The starting design is a nanobody that sits against a RidA family protein from Amycolatopsis, with its framework and CDR2 on a helical face and its CDR3 reaching a neighboring loop and strand. All structures and binding outcomes here are computational predictions, and none comes from an assay.

Target: MGSTATASYEVRSTGEFAFVGSPVPEPHAQSQSLAEEIRAAIAGVEAGLESAGCSLTDVVKATCYLAEDSYRGEFWGVWAQWFPADAHPVRLTLVAALPHNDRVRLELVAARS

Starting nanobody: QVQLQESGGGLVQAGGSLRLSCAASGTVSSINAMGWYRQAPGKEREFVAAILRSGTAYYADSVKGRFTISRDNAKNTVYLQMNSLKPEDTAVYYCAVSLRKDDSGLVVDYWGQGTQVTVSS

Computed backbone of the complex, before any changes:
């Protein structure tokens, strides 16, 4: 089975909830702007949500990992384009060492309704 | 119930400076983060800068070293000093406010109406 650069996601569903993690990037990932990398990570988890029958508005919890604290502003700006304030999940944004030169990783929990 | 009033926009030549202000009023006791976004014609709204109640500031890469954000907590007012302006800085600049304290980031709860900044070459 051929895969794309946005490859497989970790998706598990338990009746009422879906759990989605952002995809692991392919080896040889090229440099992208930070904003492009963030958009790709969100698009990836959105695809994972869709595979579980959910959308971004079903997300109730987001844990977001940034490789550097200085990325927070750009992350907030891109995130706001996808998650409106009136349906925003509970979000925690952490700084952590990430593998493969990743600058952002996401883990989401969605409520199936 | 937070109202935002932006000021300071206008027309300026490349290399010039402008200072934007945004005063928040209403139920302002819970404001954590204040900041600025901008939107040029045909583009998505993008982050410019934000500042937390603590004074910690964040900037988009495109403006670092040229723009300085600051705030006056007593007046619930945020300022954006924009120096060395370029034509690509031309946009409507929106004030943004977050009340969210459970995430150390900016989740925009309130937007201003926007103020035009035009940088001519």
């Amino acid at each position: 089975m051929g895969s794309t650069a946005t490859a497989s996601y970790e998706v598990r569903s338990t009746g009422e909830f879906a759990f989605v993690g952002s995809p692991v990037p392919e080896p040889h990932a090229q440099s992208q702007s930070l904003a492009e990398e963030i958009r790709a990570a969100i698009a990836g988890v959105e695809a994972g949500l869709e595979s579980a029958g959910c959308s971004l508005t079903d997300v109730v919890k987001a844990t977001c990992y940034l490789a550097e604290d200085s990325y927070r502003g750009e992350f907030w700006g891109v995130w706001a384009q996808w998650f409106p304030a009136d349906a925003h999940p509970v979000r925690l944004t952490l700084v952590a060492a990430l593998p493969h030169n990743d600058r952002v990783r996401l883990e989401l929990v969605a409520a199936r309704s | 119930q937070v109202q935002l009033q932006e000021s300071g926009g206008g027309l300026v030549q490349a290399g010039g400076s402008l200072r934007l202000s945004c005063a928040a009023s209403g139920t302002v006791s819970s404001i954590n983060a204040m900041g600025w976004y901008r939107q040029a014609p045909g583009k998505e709204r993008e982050f410019v800068a934000a500042i937390l109640r603590s004074g910690t500031a964040y900037y988009a890469d495109s403006v670092k070293g040229r723009f300085t954000i600051s705030r006056d907590n007593a007046k619930n007012t945020v300022y954006l000093q924009m120096n060395s302006l370029k034509p690509e800085d031309t946009a409507v600049y929106y004030c943004a406010v977050s009340l969210r304290k459970d995430d150390s980031g900016l989740v925009v709860d309130y937007w201003g109406q926007g103020t035009q900044v035009t940088v001519s070459s």

Numbering is sequential along each chain, not an antibody scheme. Framework residues Y37, E44, R45 and F47 meet the target around G73, G77 and Q81. In CDR2, A50 touches target W76, while Y58 lies across target D69, R72 and W76. CDR3 contacts target W76, A85, H88, L92 and T93. Every substitution is in the binder, and each mutant is compared with the reference, the best design so far.

The first mutant, S to G at position 104 with V to I at position 108, is computed to be favorable and becomes the reference. In CDR3, V108 only grazes target A85, whereas the larger I108 rests on target W76 and A80. G104 makes no lasting contact, but binder L106 gains a backbone hydrogen bond to target R91. Better hydrophobic packing and a freer loop may both contribute.

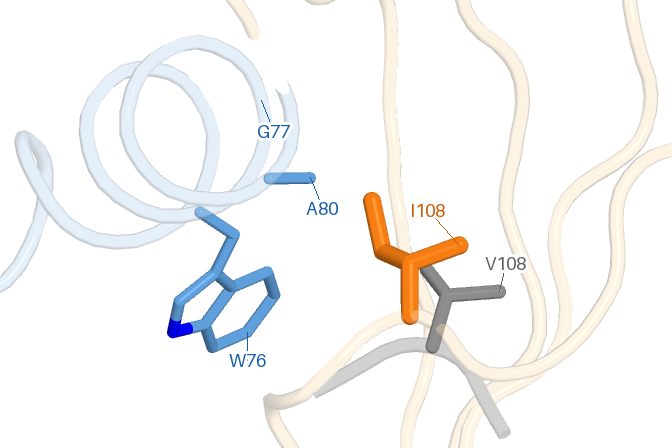
V to I at position 108 near target W76, G77 and A80, with the old side chain gray, the new one orange and target residues blue. In every panel, a dashed line is a polar contact in that particular model; only those that persist from model to model count as bonds in the text.

Pairing S to D at position 54 with V to K at position 107 is computed to be unfavorable. In the reference, S54 makes no stable contact and V107 lies against target A85 and H88. Lysine may suit that spot poorly with target R91 nearby, but the mutant cannot be placed reliably.

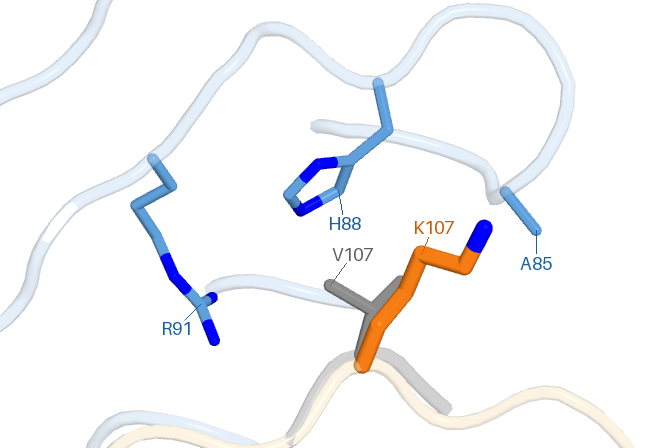
V to K at position 107, beside target A85, H88 and R91.

A mutant with A to H at position 50, Y to R at position 59, V to I at position 107 and I to Y at position 108 is computed to be strongly unfavorable. Binder A50 and I108 both touch target W76, so larger rings could crowd it. Without a dependable pose, this remains conjecture.

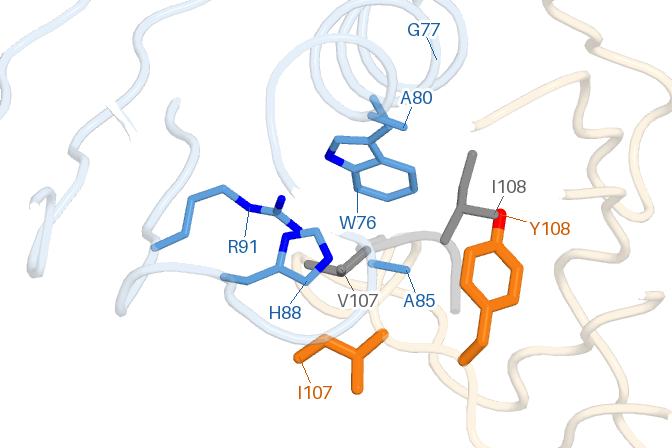
V to I at position 107 and I to Y at position 108, near target W76, A80 and H88.

Together, Y to W at position 58, R to Y at position 100, D to T at position 103 and L to F at position 106 are computed to be strongly unfavorable. Each replaces a residue that touches the target, from D69 to L92. No clear binding mode emerges, and no single cause can be assigned.

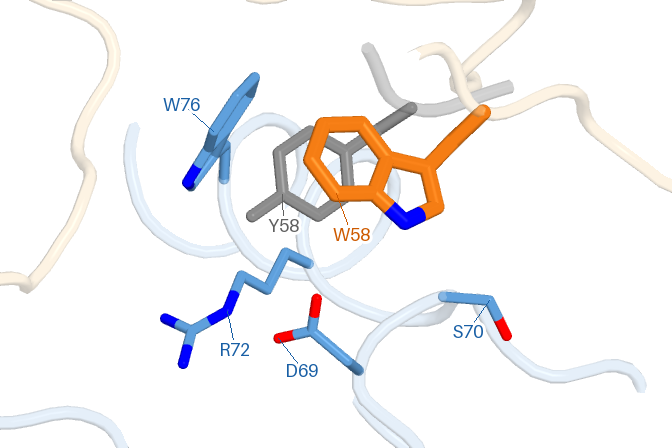
Y to W at position 58, with target D69, S70, R72 and W76.

Combining A to K at position 50, Y to P at position 58, D to S at position 103 and L to V at position 106 is also computed to be strongly unfavorable. The pose is uncertain. Plausibly, proline cannot replace tyrosine's broad contact with the target helix, and lysine brings an awkward charge beside target W76.

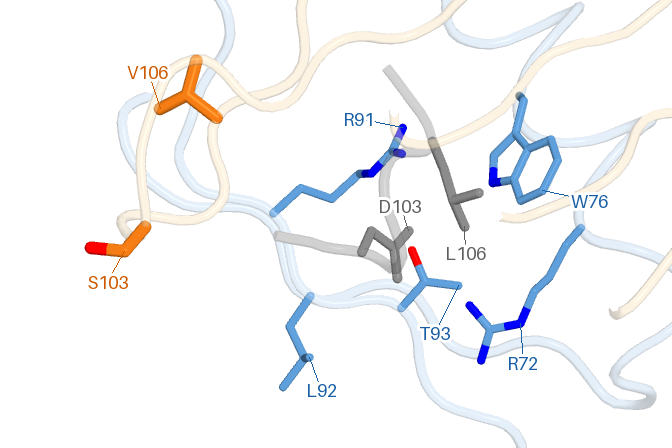
L to V at position 106 and D to S at position 103, overlaid on the reference pose near target W76, R91 and L92.

In CDR2, S to D at position 54 with A to T at position 57 is computed to be favorable, and both are carried forward. Neither position steadily touches the target before or after, so the contacts do not explain the gain. The result does suggest that K107 was the liability in the earlier mutant containing D54.

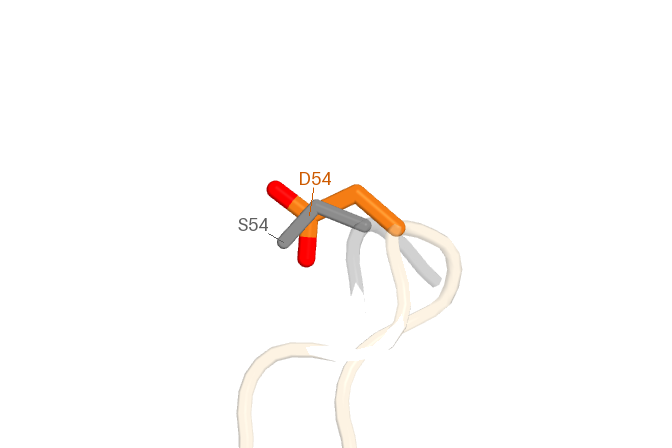
S to D at position 54, with no target residue close enough to draw.

Changing Y to E at position 58 and G to R at position 105 is computed to be strongly unfavorable. Glutamate removes an aromatic ring and would bring negative charge near target D69, while arginine adds bulk where glycine skims target W76. Either could explain why no trustworthy pose is found.

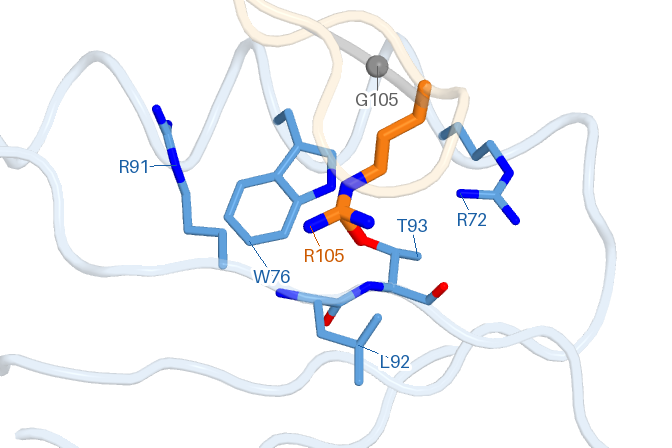
G to R at position 105, near target R72, W76 and R91.

The mutant with Y to W at position 58 and G to S at position 104 is computed to be unfavorable. W58 keeps tyrosine's packing partners and hydrogen bonds to the backbone of target D69, and S104, like glycine, only brushes target W76. Binder R100, however, loses its hydrogen bond to target A85, hinting that CDR3 sits less well despite some new contacts.

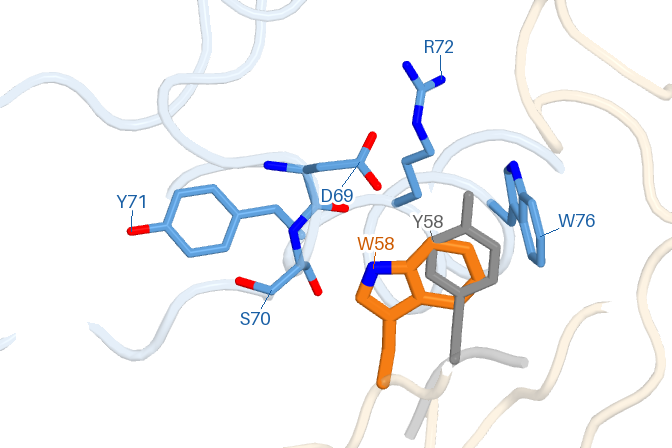
Y to W at position 58, among target D69, S70, Y71, R72 and W76.

Making V to I at position 28 and L to G at position 106 is computed to be favorable, giving a new reference. Position 28, in CDR1, stays off the interface. G106 gives up leucine's contact with target W76 but keeps the backbone hydrogen bond to target R91. Glycine may let CDR3 settle against the strand, though its effect is not isolated.

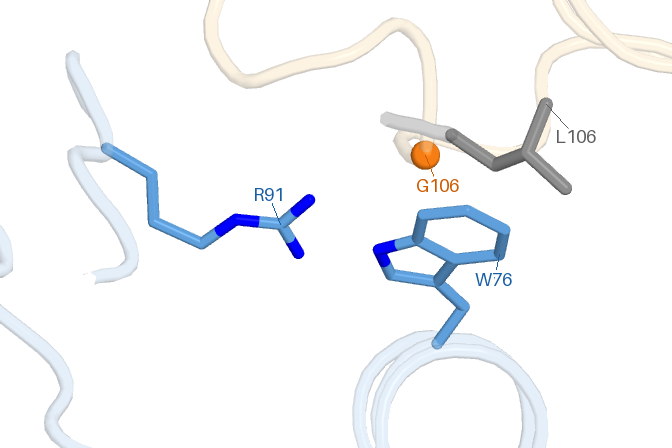
L to G at position 106, near target W76 and R91.

The combination of Y to A at position 58, R to K at position 100, G to A at position 106 and V to L at position 107 is computed to be unfavorable. The binder shifts, and L107 finds a broad patch including target W76, F83 and P89. That apparently cannot repay the lost hydrogen bonds to target D69, A85 and R91, or the approach of binder D61 to the like-charged target E74.

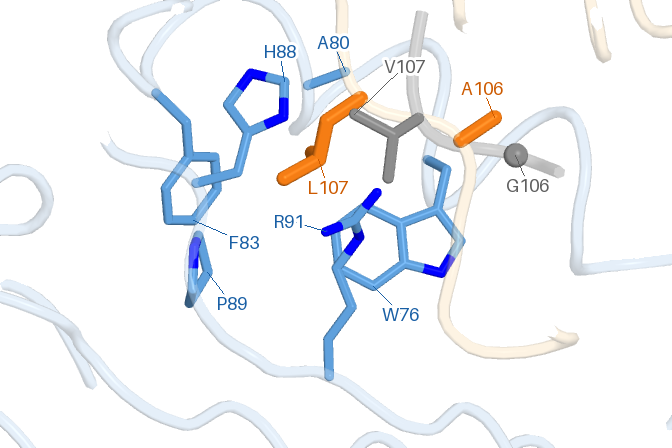
V to L at position 107 and G to A at position 106, with target W76, F83, H88 and R91.

A mutant carrying Y to M at position 58, D to K at position 103, V to T at position 107 and I to V at position 108 is computed to be strongly unfavorable. In the current reference, D103 forms a salt bridge with target R91 and hydrogen bonds to target T93. Reversing its charge is a likely contributor, although the mutant yields no reliable structure to inspect.

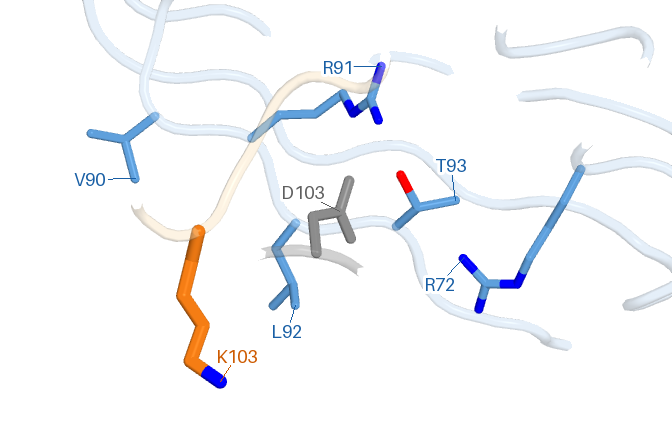
D to K at position 103, overlaid on the reference pose beside target R91, L92 and T93.

Introducing Y to Q at position 58 and D to N at position 103 is computed to be strongly unfavorable. The binder moves, and both amides find hydrogen bonds to the target backbone. Yet Q58 no longer covers target R72 and W76, and neutral N103 loses the salt bridge and the bonds to target T93. New hydrogen bonds seem a poor exchange for a ring and a charge.

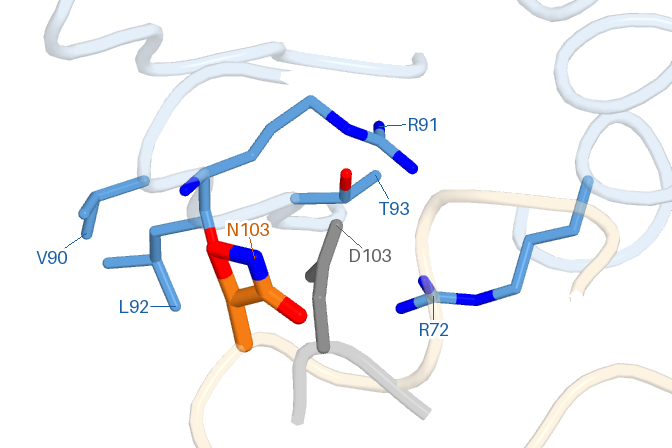
D to N at position 103, near target R72 and V90 through T93.

The pair L to A at position 52 and V to L at position 107 is computed to be strongly unfavorable. L107 still meets target H88, but A52 in CDR2 loses leucine's contact with target W76. Binder Y58 and R100 also lose their hydrogen bonds. Uncovering the tryptophan is a plausible cause.

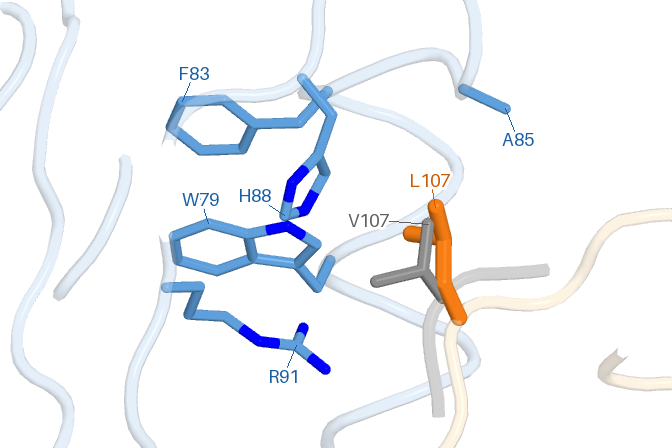
V to L at position 107, with target W79, F83, A85 and H88.

At the same sites, L to Q at position 52 and V to K at position 107 are computed to be strongly unfavorable. Polar Q52 hardly reaches target W76, while K107 lies along target A85 and H88. Binder R100 again lets go of target A85. Weaker hydrophobic contact and added positive charge may share the blame.

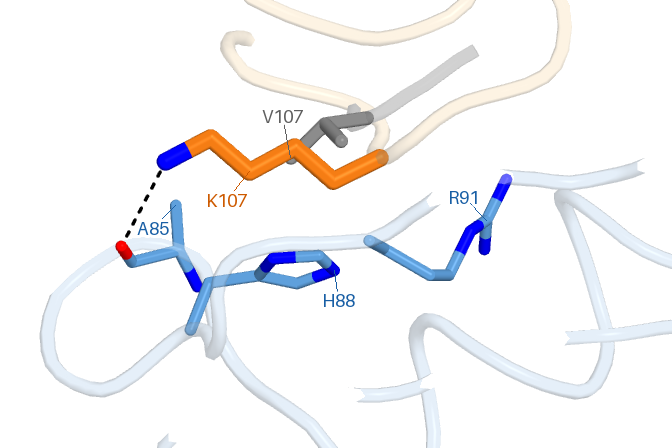
V to K at position 107, next to target A85, H88 and R91.

Within CDR3, L to T at position 99, K to D at position 101, D to Y at position 102 and D to V at position 109 are computed to be favorable, and all enter the reference. Y102 lies against target R91 and L92, where aspartate had no steady contact. V109 firms up a marginal contact with target A85, while T99 and D101 stay off the interface. The added aromatic and aliphatic packing probably helps, but the substitutions are not tested separately.

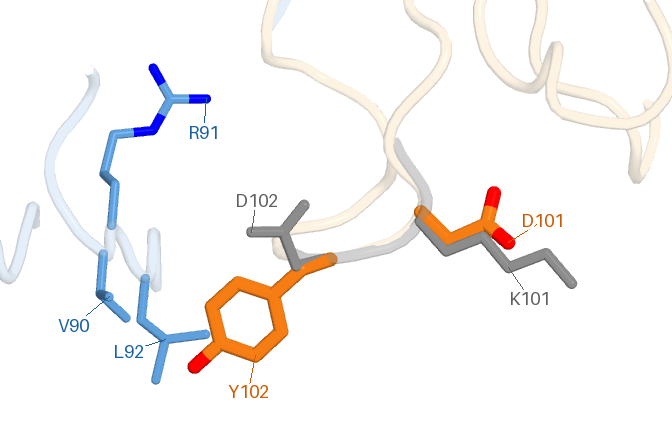
D to Y at position 102 and K to D at position 101, with target V90, R91 and L92.

Changing L to S at position 52 and D to E at position 103 is computed to be unfavorable. E103 preserves the salt bridge to target R91 and hydrogen bonds to target T93, but loses aspartate's close packing on the strand. S52 leaves target W76, which binder A33 now touches. Keeping the polar interactions appears insufficient when the fit loosens.

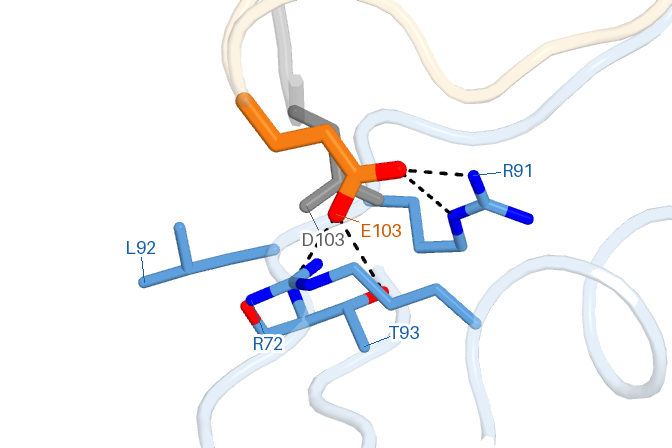
D to E at position 103, beside target R72, R91, L92 and T93.

A mutant with L to V at position 52, R to K at position 100, Y to S at position 102 and G to Y at position 106 is computed to be strongly unfavorable. The shorter V52, K100 and S102 lose or weaken contacts with target W76, A85 and the strand, respectively. Y106 reaches target W76 and keeps its backbone hydrogen bond, evidently without making up the difference.

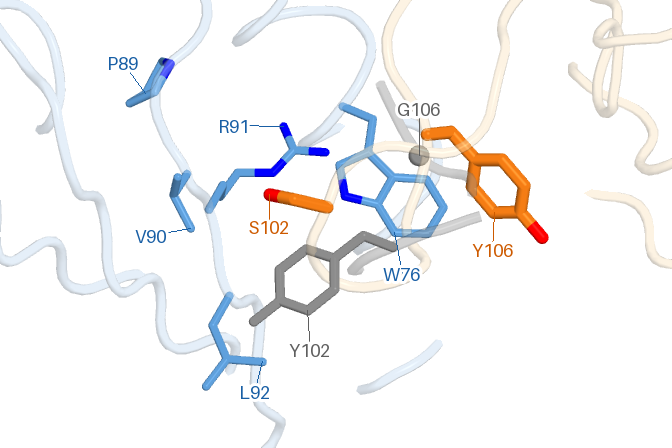
Y to S at position 102 and G to Y at position 106, near target W76 and P89 through L92.

Taken together, R to Y at position 100 and D to T at position 103 are computed to be unfavorable. Y100 loses arginine's hydrogen bond to the backbone of target A85. T103 still touches target L92 and bonds backbone to backbone with target T93, but has no charge to pair with target R91. Both polar losses probably matter.

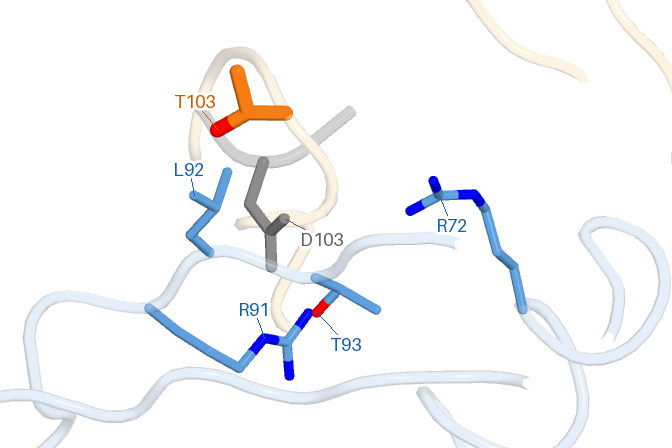
D to T at position 103, with target R72, R91, L92 and T93.

Combining Y to Q at position 58 with I to V at position 108 is computed to be strongly unfavorable. Both shrink side chains that rest on target W76 in the reference. Reduced coverage of that ring is a reasonable explanation, though the mutant's placement is too uncertain to confirm it.

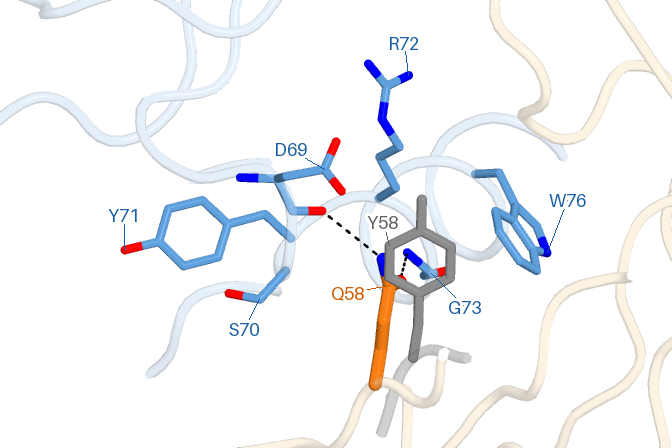
Y to Q at position 58, near target D69, S70, R72 and W76.

The best design overall is the reference that introduced Y102. It carries I28, D54, T57, T99, D101, Y102, G104, G106, I108 and V109. Relative to the start it is computed to be strongly favorable, and its interface is predicted with confidence.

Final nanobody: QVQLQESGGGLVQAGGSLRLSCAASGTISSINAMGWYRQAPGKEREFVAAILRDGTTYYADSVKGRFTISRDNAKNTVYLQMNSLKPEDTAVYYCAVSTRDYDGGGVIVYWGQGTQVTVSS

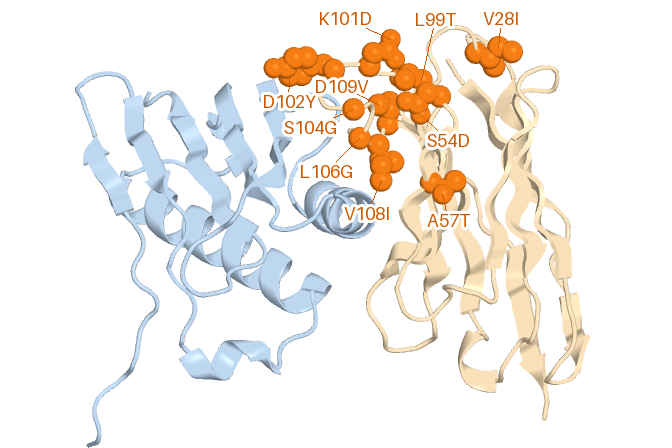
The final complex, with the target pale blue, the binder pale orange and side chains that differ from the start as orange spheres.

The predictions favor a binder that surrounds target W76 with hydrophobic side chains: leucine at 52, isoleucine at 108 and tyrosine at 58, which also hydrogen bonds to target D69. Framework Y37 and F47 lie against the helix at target G73 and G77, though neither is varied. Along the target strand from R91 to T93, the favored binder has a short acidic residue at 103, an aromatic one at 102, and glycines at 104 and 106, the latter bonding through its backbone. At the target loop, it offers arginine at 100 to the backbone of A85, and valines at 107 and 109 to H88 and A85.

The predictions argue against replacing binder Y58, shortening L52 or making it polar, altering the charge or length of D103, and replacing R100 or V107. Because every mutant combines substitutions, these preferences are inferred from recurring patterns. The predicted gains come from mutants that leave those residues intact and change others around them.